# Designing a minibinder for a Tn5 transposase dimerisation domain

The target is a transposase Tn5 dimerisation domain-containing protein from a Bacteriovoracaceae bacterium.

Target sequence: MIWPTKKYLHGLTSIYLKHFQRRVVMIYLFSVIAWRIYYVKHLAEAAPDEDSSLSFSEEESLVLKIENKISDDQRITIREALRFVAKMGGFNGRKSDGEPGTVSIWRGLIKLEAKVEMFRYLKEKYQF

Starting binder: DDKDLLIMKLRRLLARFKDMLEEEREGRGGSEEESEFIDRLTELNERAMSILEEIEESDSDSLKEVLREFSRVMRSAERIAFDFLQ

Computed backbone of the complex, before any changes:
Amino acid sequence: MIWPTKKYLHGLTSIYLKHFQRRVVMIYLFSVIAWRIYYVKHLAEAAPDEDSSLSFSEEESLVLKIENKISDDQRITIREALRFVAKMGGFNGRKSDGEPGTVSIWRGLIKLEAKVEMFRYLKEKYQF
Amino acid sequence: DDKDLLIMKLRRLLARFKDMLEEEREGRGGSEEESEFIDRLTELNERAMSILEEIEESDSDSLKEVLREFSRVMRSAERIAFDFLQ
């Protein structure tokens, strides 16, 4: 069984090697990912109790709820969503651990995207 | 304050992206498929810049919804860029 994170990491490396002459779009992609990490960390500090929809899509939030056995009708905050993402990326999440760092968030976002893509595929294929 | 710093950094990022995408469109000529992806990214980048202006002008009552829309646009741009490079 192949980890979704491993697939996405391999895919990004392959994109770089395959499309070297299109480096403008590749730089754009990496920059957007880096800014997402900065942006979400900043929001979790500035507005931790706001609804996760402030920076996470409905599908992303749904996947995070499913992964953490949270009911669809319960909201999650930005701080909770970020910690759930980081947990997917290796963050332990104990009270003494403080706030998650960039590496765990980045790894978690890659895994989250893979699960969201699978969700979109199943939804489209089976029309639910 | 922290909002002003975030807005300044995001504005500089989006302006840099605008310049990069314009350079790519003018300099490469590429296939019709490549042109479509660059056009879609350009459109989303311009929409993100417009939303950023709304963030600056928003009062506290509307700010949250404007930030949600900004997040949606940036997620869409990320997906389109990823699909283009596959």
């Amino acid at each position: 069984m192949i980890w979704p994170t491993k697939k996405y990491l391999h895919g990004l490396t392959s994109i770089y090697l395959k499309h070297f002459q299109r480096r403008v779009v590749m730089i754009y992609l990496f920059s957007v990912i880096a800014w997402r990490i900065y942006y979400v960390k900043h929001l979790a500090e500035a507005a931790p109790d706001e609804d996760s929809s402030l920076s996470f899509s409905e599908e992303e939030s749904l996947v995070l709820k499913i992964e953490n056995k949270i009911s669809d009708d319960q909201r999650i905050t930005i701080r909770e969503a970020l910690r759930f993402v980081a947990k997917m990326g290796g963050f332990n999440g104990r009270k003494s651990d403080g706030e998650p760092g960039t590496v765990s968030i980045w790894r978690g976002l890659i895994k989250l995207e893979a699960k969201v893509e699978m969700f979109r595929y199943l939804k489209e294929k089976y029309q639910f | 304050d922290d909002k002003d710093l975030l807005i300044m950094k995001l504005r500089r990022l989006l302006a840099r992206f605008k310049d990069m995408l314009e350079e790519e469109r003018e300099g490469r000529g590429g296939s019709e498929e490549e042109s479509e992806f660059i056009d879609r990214l350009t459109e989303l980048n311009e929409r993100a810049m417009s939303i950023l202006e709304e963030i600056e002008e928003s009062d506290s009552d509307s700010l949250k919804e404007v930030l949600r829309e900004f997040s949606r646009v940036m997620r869409s741009a990320e997906r389109i860029a990823f699909d283009f490079l596959q």

All structures here are predicted, and every effect on binding is computed from them rather than measured.

## 1. F84V

Binder F84, on helix 3, rests against target R22 and V25. If it became valine, would predicted binding suffer? Yes, it would. The complex can no longer be modelled with confidence. Valine is shorter and less suited to a helix, and either could matter. The starting binder remains the working design.

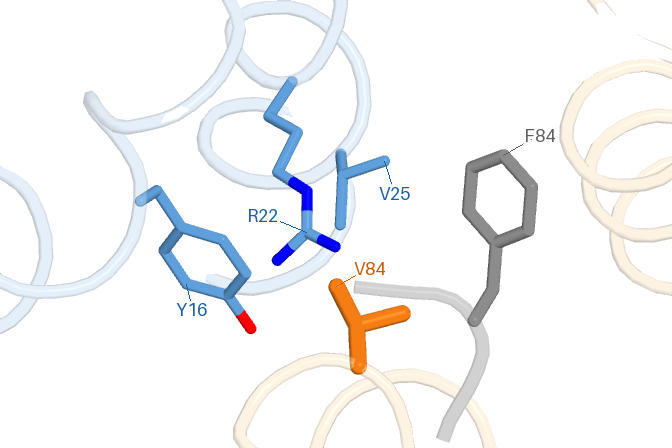
F84V near target Y16, R22 and V25, with the old side chain gray, the new one orange and target residues blue. Throughout, dashed lines are the polar contacts of just the one model drawn; only those that persist from model to model count as bonds in the text.

## 2. L85M

Binder L85 nestles among target I15, V25, M26 and L29, with a backbone hydrogen bond to H19. Does L85M render the binder less effective in the model? Yes, less effective, so leucine stays. No reliable arrangement emerges, leaving no contacts to explain why.

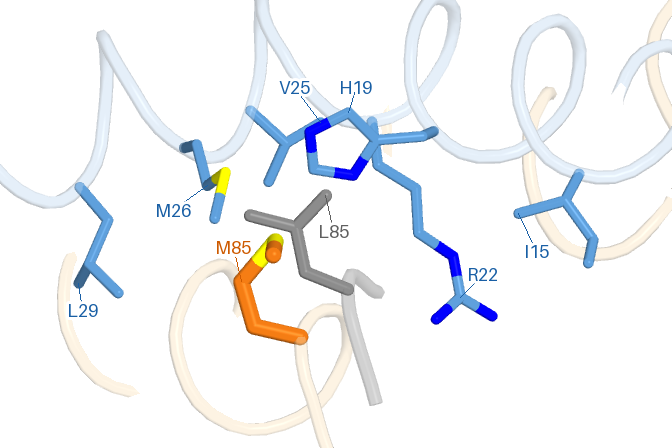
L85M with target I15, H19, V25, M26 and L29.

## 3. E78Q

Binder E78, on helix 3, lies against target V32 and I33. Is the predicted interaction likely to be reinforced by E78Q? Yes, likely reinforced, and the swap enters the working design. The binder shifts, and Q78 hydrogen-bonds to target R36 and E113. A neutral amide both donates and accepts hydrogen bonds, which probably suits these oppositely charged neighbours.

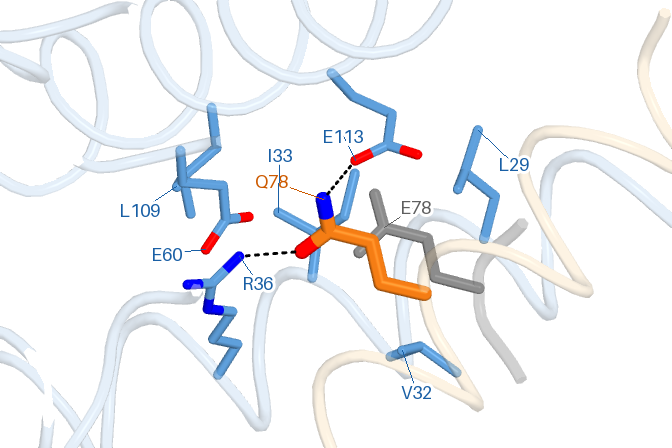
E78Q with target V32, I33, R36 and E113.

## 4. M20R

Binder M20, on helix 1, touches target Y28 and hydrogen-bonds to it through the backbone. What's the verdict on M20R? Favorable: stronger predicted binding, so we keep it. R20 leans on target I27, while binder F17 gains contact with Y28. Arginine's long stem may cover hydrophobic surface while its charged tip stays in water.

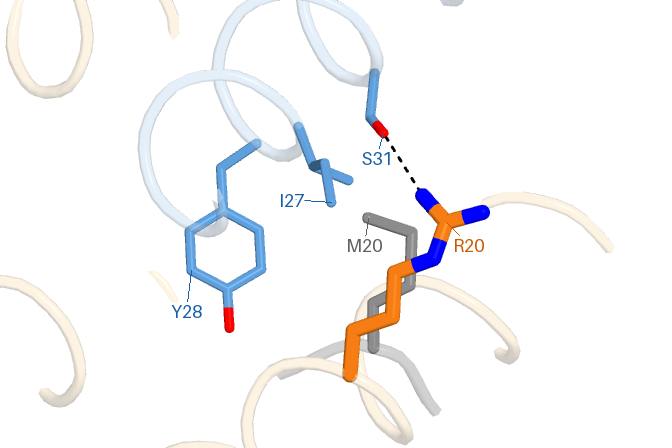
M20R with target I27, Y28 and S31.

## 5. F17L

Binder F17, on helix 1, spans target Y28, S31, V32 and W35. Would ordering F17L give us a better binder? No, a predicted equivalent, so the working design stands. Leucine reaches only Y28 and S31, but binder L10 and F70 now meet target W35, perhaps making up the difference.

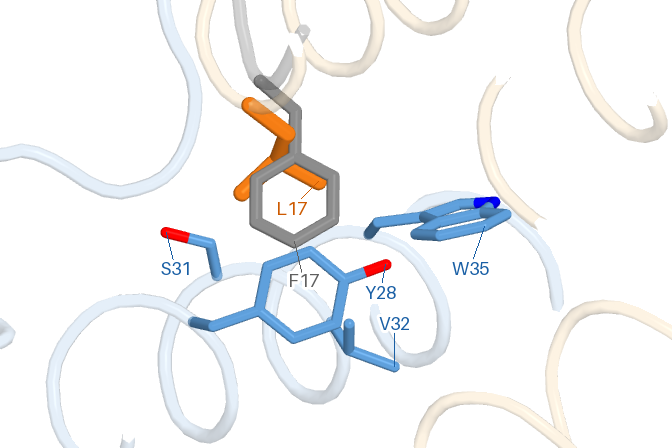
F17L with target Y28, S31, V32 and W35.

## 6. F84T

Binder F84 now rests on target V25 alone. Is F84T a help, a hindrance or neither for predicted binding? A hindrance, and we drop it. Threonine finds no lasting contact with the target. Like valine, it is short and branches near the backbone, suggesting that this shape cannot replace the ring.

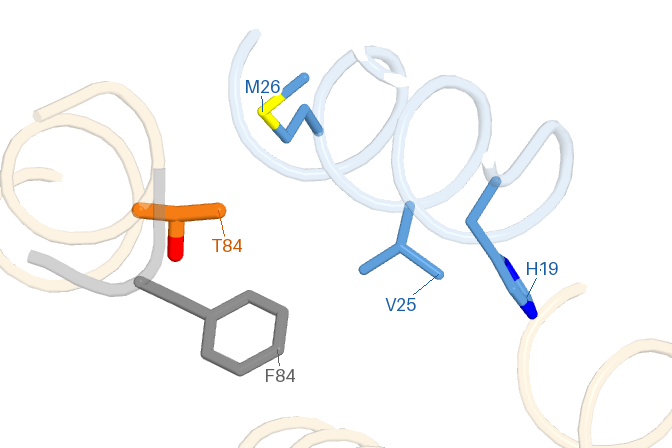
F84T with target H19, V25 and M26.

## 7. R79Q

Binder R79, on helix 3, sits near the like-charged target R120. If R79Q were made, would modelled binding suffer? Yes, it would, so arginine stays. Glutamine only grazes target E113 and R120. Removing a repulsion sounds useful, but arginine's attraction to the nearby target acids, E113 and E117, may be worth more.

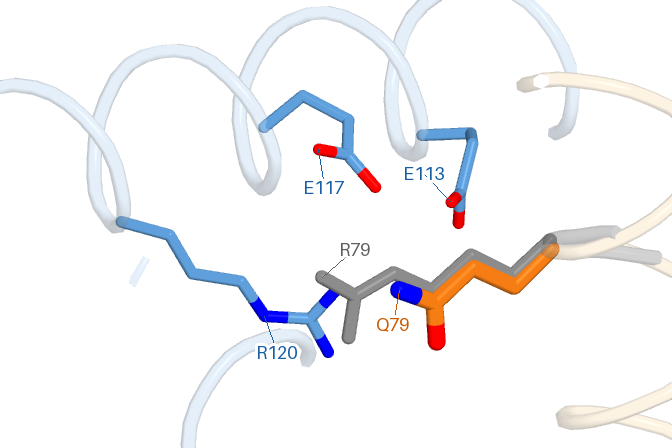
R79Q with target E113, E117 and R120.

## 8. L21E

Binder L21, on helix 1, presses against target Y28. Does L21E make for a less effective binder? Yes, the prediction is far worse, and the swap is discarded. The model cannot place the binder with confidence. Plausibly, a carboxylate pays heavily for leaving water to sit where leucine covered an aromatic ring.

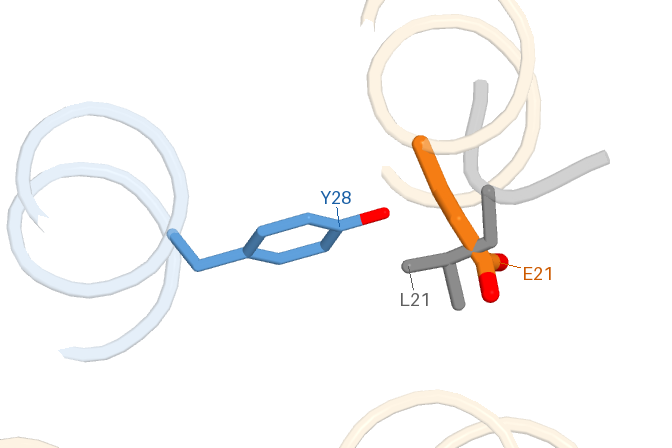
L21E with target Y28.

## 9. L13W and R79Q

Binder L13, on helix 1, touches target W35, and binder R79 still neighbours target R120. Are L13W and R79Q together likely to reinforce the interaction? No, they are predicted to undermine it, and neither is kept.

W13 spreads across target S31, V32 and W35, and Q79 hydrogen-bonds to E113 and R120, but binder L10, L14 and R20 give up contacts. R79Q was already unfavorable alone, so we can say only that tryptophan does not rescue it.

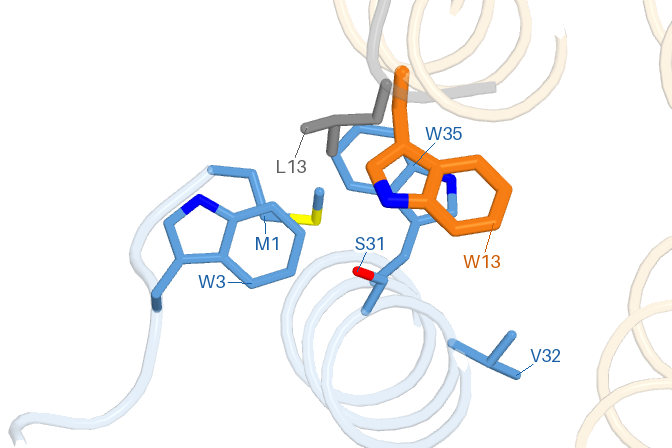
L13W with target S31, V32 and W35.

## 10. E24D and F82W

Binder E24, on helix 1, lies against target V24 and Y28, while binder F82, on helix 3, meets target E113 and E117. What's the verdict on E24D with F82W? Very favorable: much stronger predicted binding. Both join the working design.

D24 hydrogen-bonds to target Y28. W82 covers target I110, E113, A114 and E117, and hydrogen-bonds to E117. Binder R79 also gains a salt bridge to target E113. Tryptophan's broad ring and NH donor seem suited to this partly hydrophobic, partly acidic patch, though this round cannot divide the credit between the swaps.

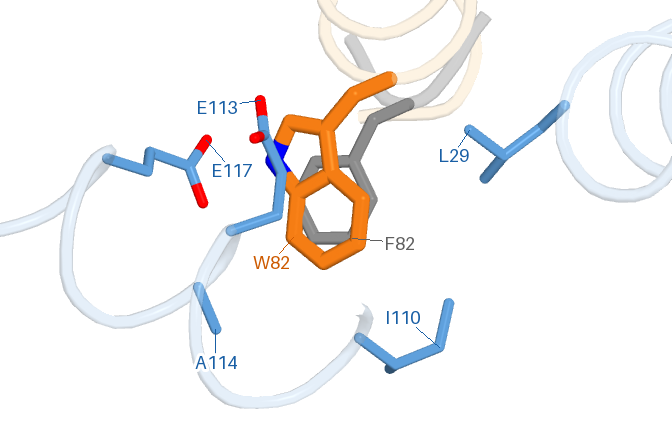
F82W with target I110, E113, A114 and E117.

## 11. Q78E

Binder Q78 touches target I33 and hydrogen-bonds to R36 and E113. Would ordering Q78E give us a better binder? No, a far worse one by prediction, so glutamine stays. Glutamate forms a salt bridge with R36 but brings its charge close to E113, and binder R75, R79 and W82 lose contacts. As round 3 also suggests, this site seems to prefer a neutral partner.

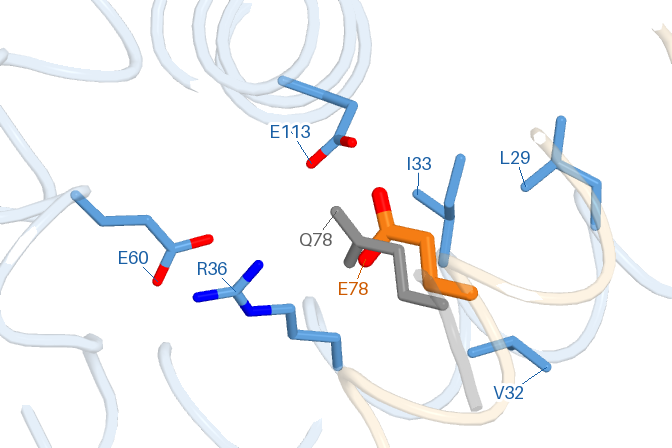
Q78E with target I33, R36 and E113.

## 12. F17L

With D24 and W82 in place, binder F17 still spans target Y28, S31, V32 and W35. Is F17L now a help, a hindrance or neither? A predicted help, and it is carried forward. L17 touches only Y28, while binder F70 gains target W35 and binder L10 gains target Y38. The smaller side chain may let its neighbours settle. The same swap made no real difference in round 5, so its value appears to depend on the surrounding design.

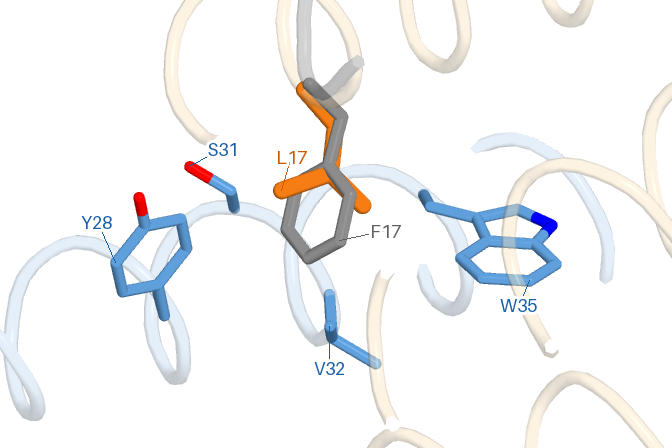
F17L with target Y28, S31, V32 and W35.

## 13. K64P

Binder K64, on helix 3, forms a salt bridge with E50 in a target loop. If it became proline, would predicted binding suffer? No, it would hold steady, and the working design is unchanged. P64 merely brushes target L54. The lost bridge apparently contributes little, as is common for charge pairs exposed to water.

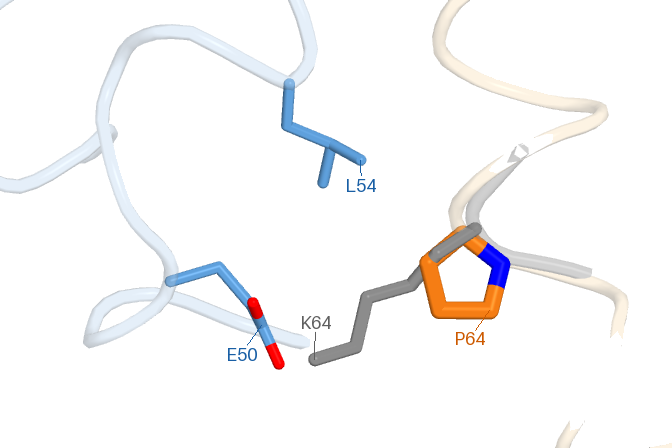
K64P with target E50 and L54.

## 14. R79N

Binder R79 now has its salt bridge to target E113 and lies against R120. Does R79N render the binder less effective? Yes, far less in the model, so we reject it. Asparagine hardly reaches either residue, and binder R75 loses target F56. With glutamine also unfavorable here, length and positive charge both probably count.

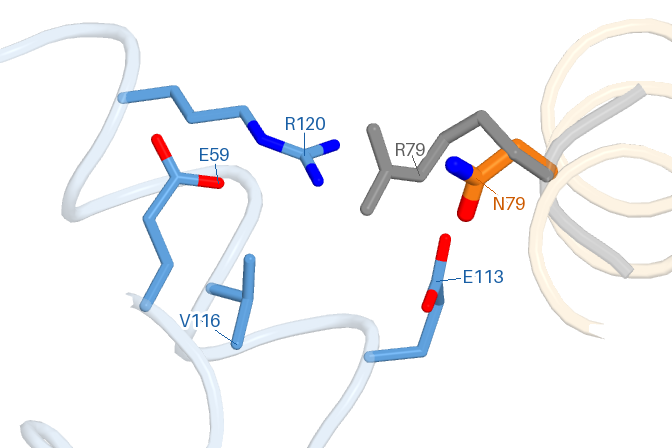
R79N with target E113 and R120.

## 15. F37L and L85A

Binder F37, on helix 2, contacts target V25 and Y28. Binder L85 contacts target R22, V25 and M26, with a backbone hydrogen bond to R22. Are F37L and L85A likely to reinforce the predicted interaction? No, they likely leave it as is, and neither is adopted.

L37 keeps the same partners, while A85 only skims target V25, M26 and L29. Binder L17 and R20 lose touch with target Y28. The contacts do not explain why these losses cost so little.

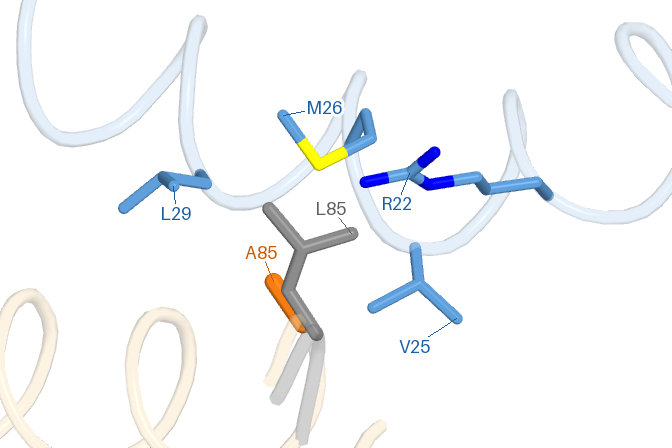
L85A with target R22, V25, M26 and L29.

## 16. L10F

Binder L10, on helix 1, sits against target Y38 and Y39. What's the verdict on L10F? Unfavorable: weaker predicted binding, so leucine remains. F10 adds target W35 to its partners, but binder A48 and F70 lose W35, and binder L6 loses Y38. The larger ring may be displacing useful neighbours.

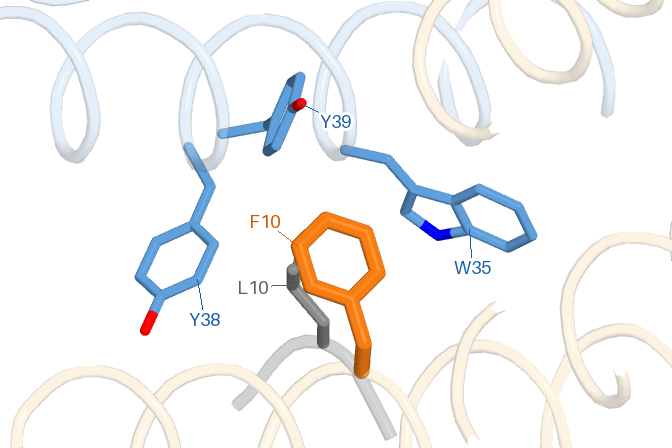
L10F with target W35, Y38 and Y39.

## 17. R28H

Binder R28, in a loop, has only glancing contact with target F20 and V24. Would ordering R28H give us a better binder? No, the model rates it equivalent, so we leave it out. Histidine makes no persistent target contact, and the hydrogen bond from binder E34 to target Q21 disappears. This position is probably too peripheral to matter much.

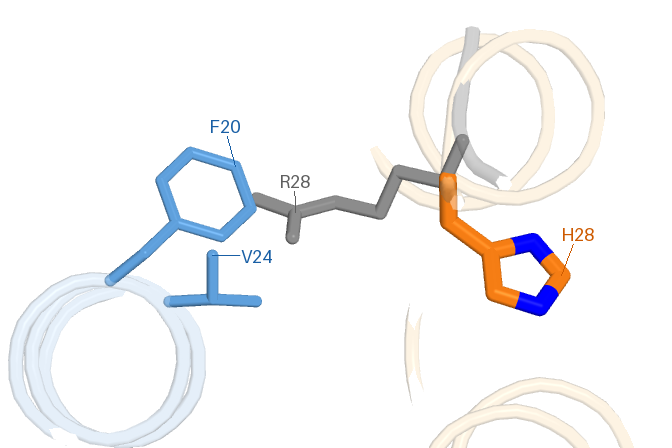
R28H with target F20 and V24.

## 18. A77I

Binder A77, on helix 3, faces target V32. Is A77I a help, a hindrance or neither? A large predicted hindrance, so alanine stays. I77 still touches V32, but on helix 1, binder L10 trades target Y38 and Y39 for W35, and binder L14 loses W35. Extra bulk at a close approach probably disturbs the fit elsewhere.

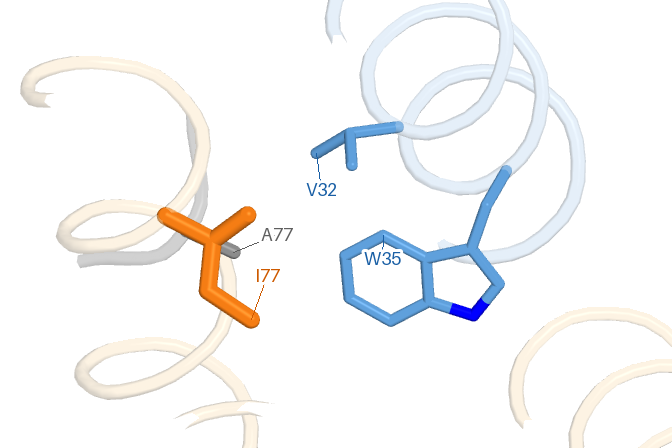
A77I with target V32 and W35.

## 19. L17Y and R75I

Binder L17 touches target Y28. Binder R75, on helix 3, lies along target R36, F56 and S57 and hydrogen-bonds to the S55 backbone. If L17Y and R75I were made, would predicted binding suffer? Yes, greatly, and neither is kept.

Y17 extends over target Y28, S31, V32 and W35, while binder D24 and I38 stop resting on Y28. I75 keeps arginine's neighbours but cannot make its hydrogen bond. Crowding, the missing bond or both could be responsible.

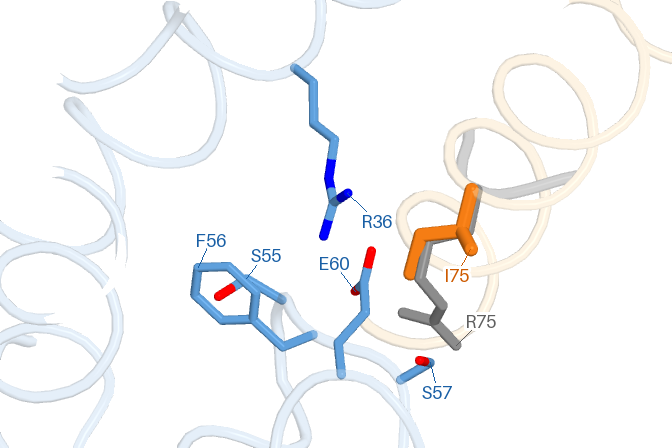
R75I with target R36, S55, F56 and S57.

## What does this target want from a binder?

The best design comes from round 12 and carries F17L, M20R, E24D, E78Q and F82W. Its interface is confidently modelled, and its predicted binding is far better than the starting binder's.

Final binder: DDKDLLIMKLRRLLARLKDRLEEDREGRGGSEEESEFIDRLTELNERAMSILEEIEESDSDSLKEVLREFSRVMRSAQRIAWDFLQ

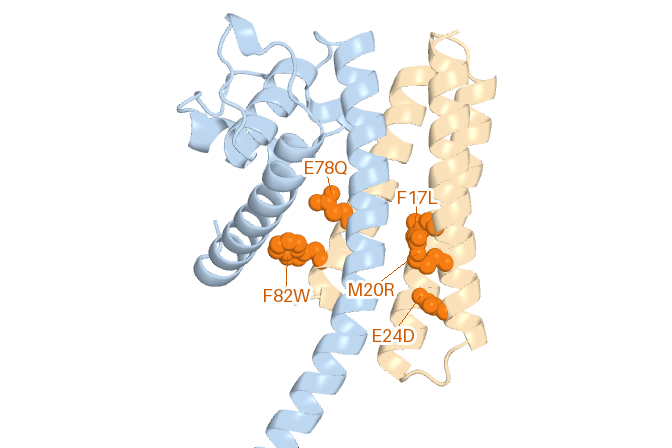
The whole final complex, with the target pale blue, the binder pale orange and side chains changed from the start as orange spheres.

Along the target helix bearing V25, Y28, V32, W35, Y38 and Y39, the predictions favor closely fitted hydrophobic side chains: leucine at binder positions 10, 17 and 21, small alanine at 77 and phenylalanine at 84. Binder R20 and D24 add hydrogen bonds around target Y28.

Around target R36, E113 and E117, they favor carefully matched polar groups: neutral glutamine at binder position 78 and arginine at 79. Tryptophan fits at 82, although it was tested only alongside D24. Binder R75, which bonds to the target's S55 backbone, also looks worth retaining, while binder positions 28 and 64 appear more forgiving.

The predictions argue against negative charge at binder positions 21 and 78, neutral amides at 79, added bulk at 10 and 77, short branched side chains at 84 and methionine at 85. Above all, they favor a side chain that fits with its neighbours over one that simply touches more of the target.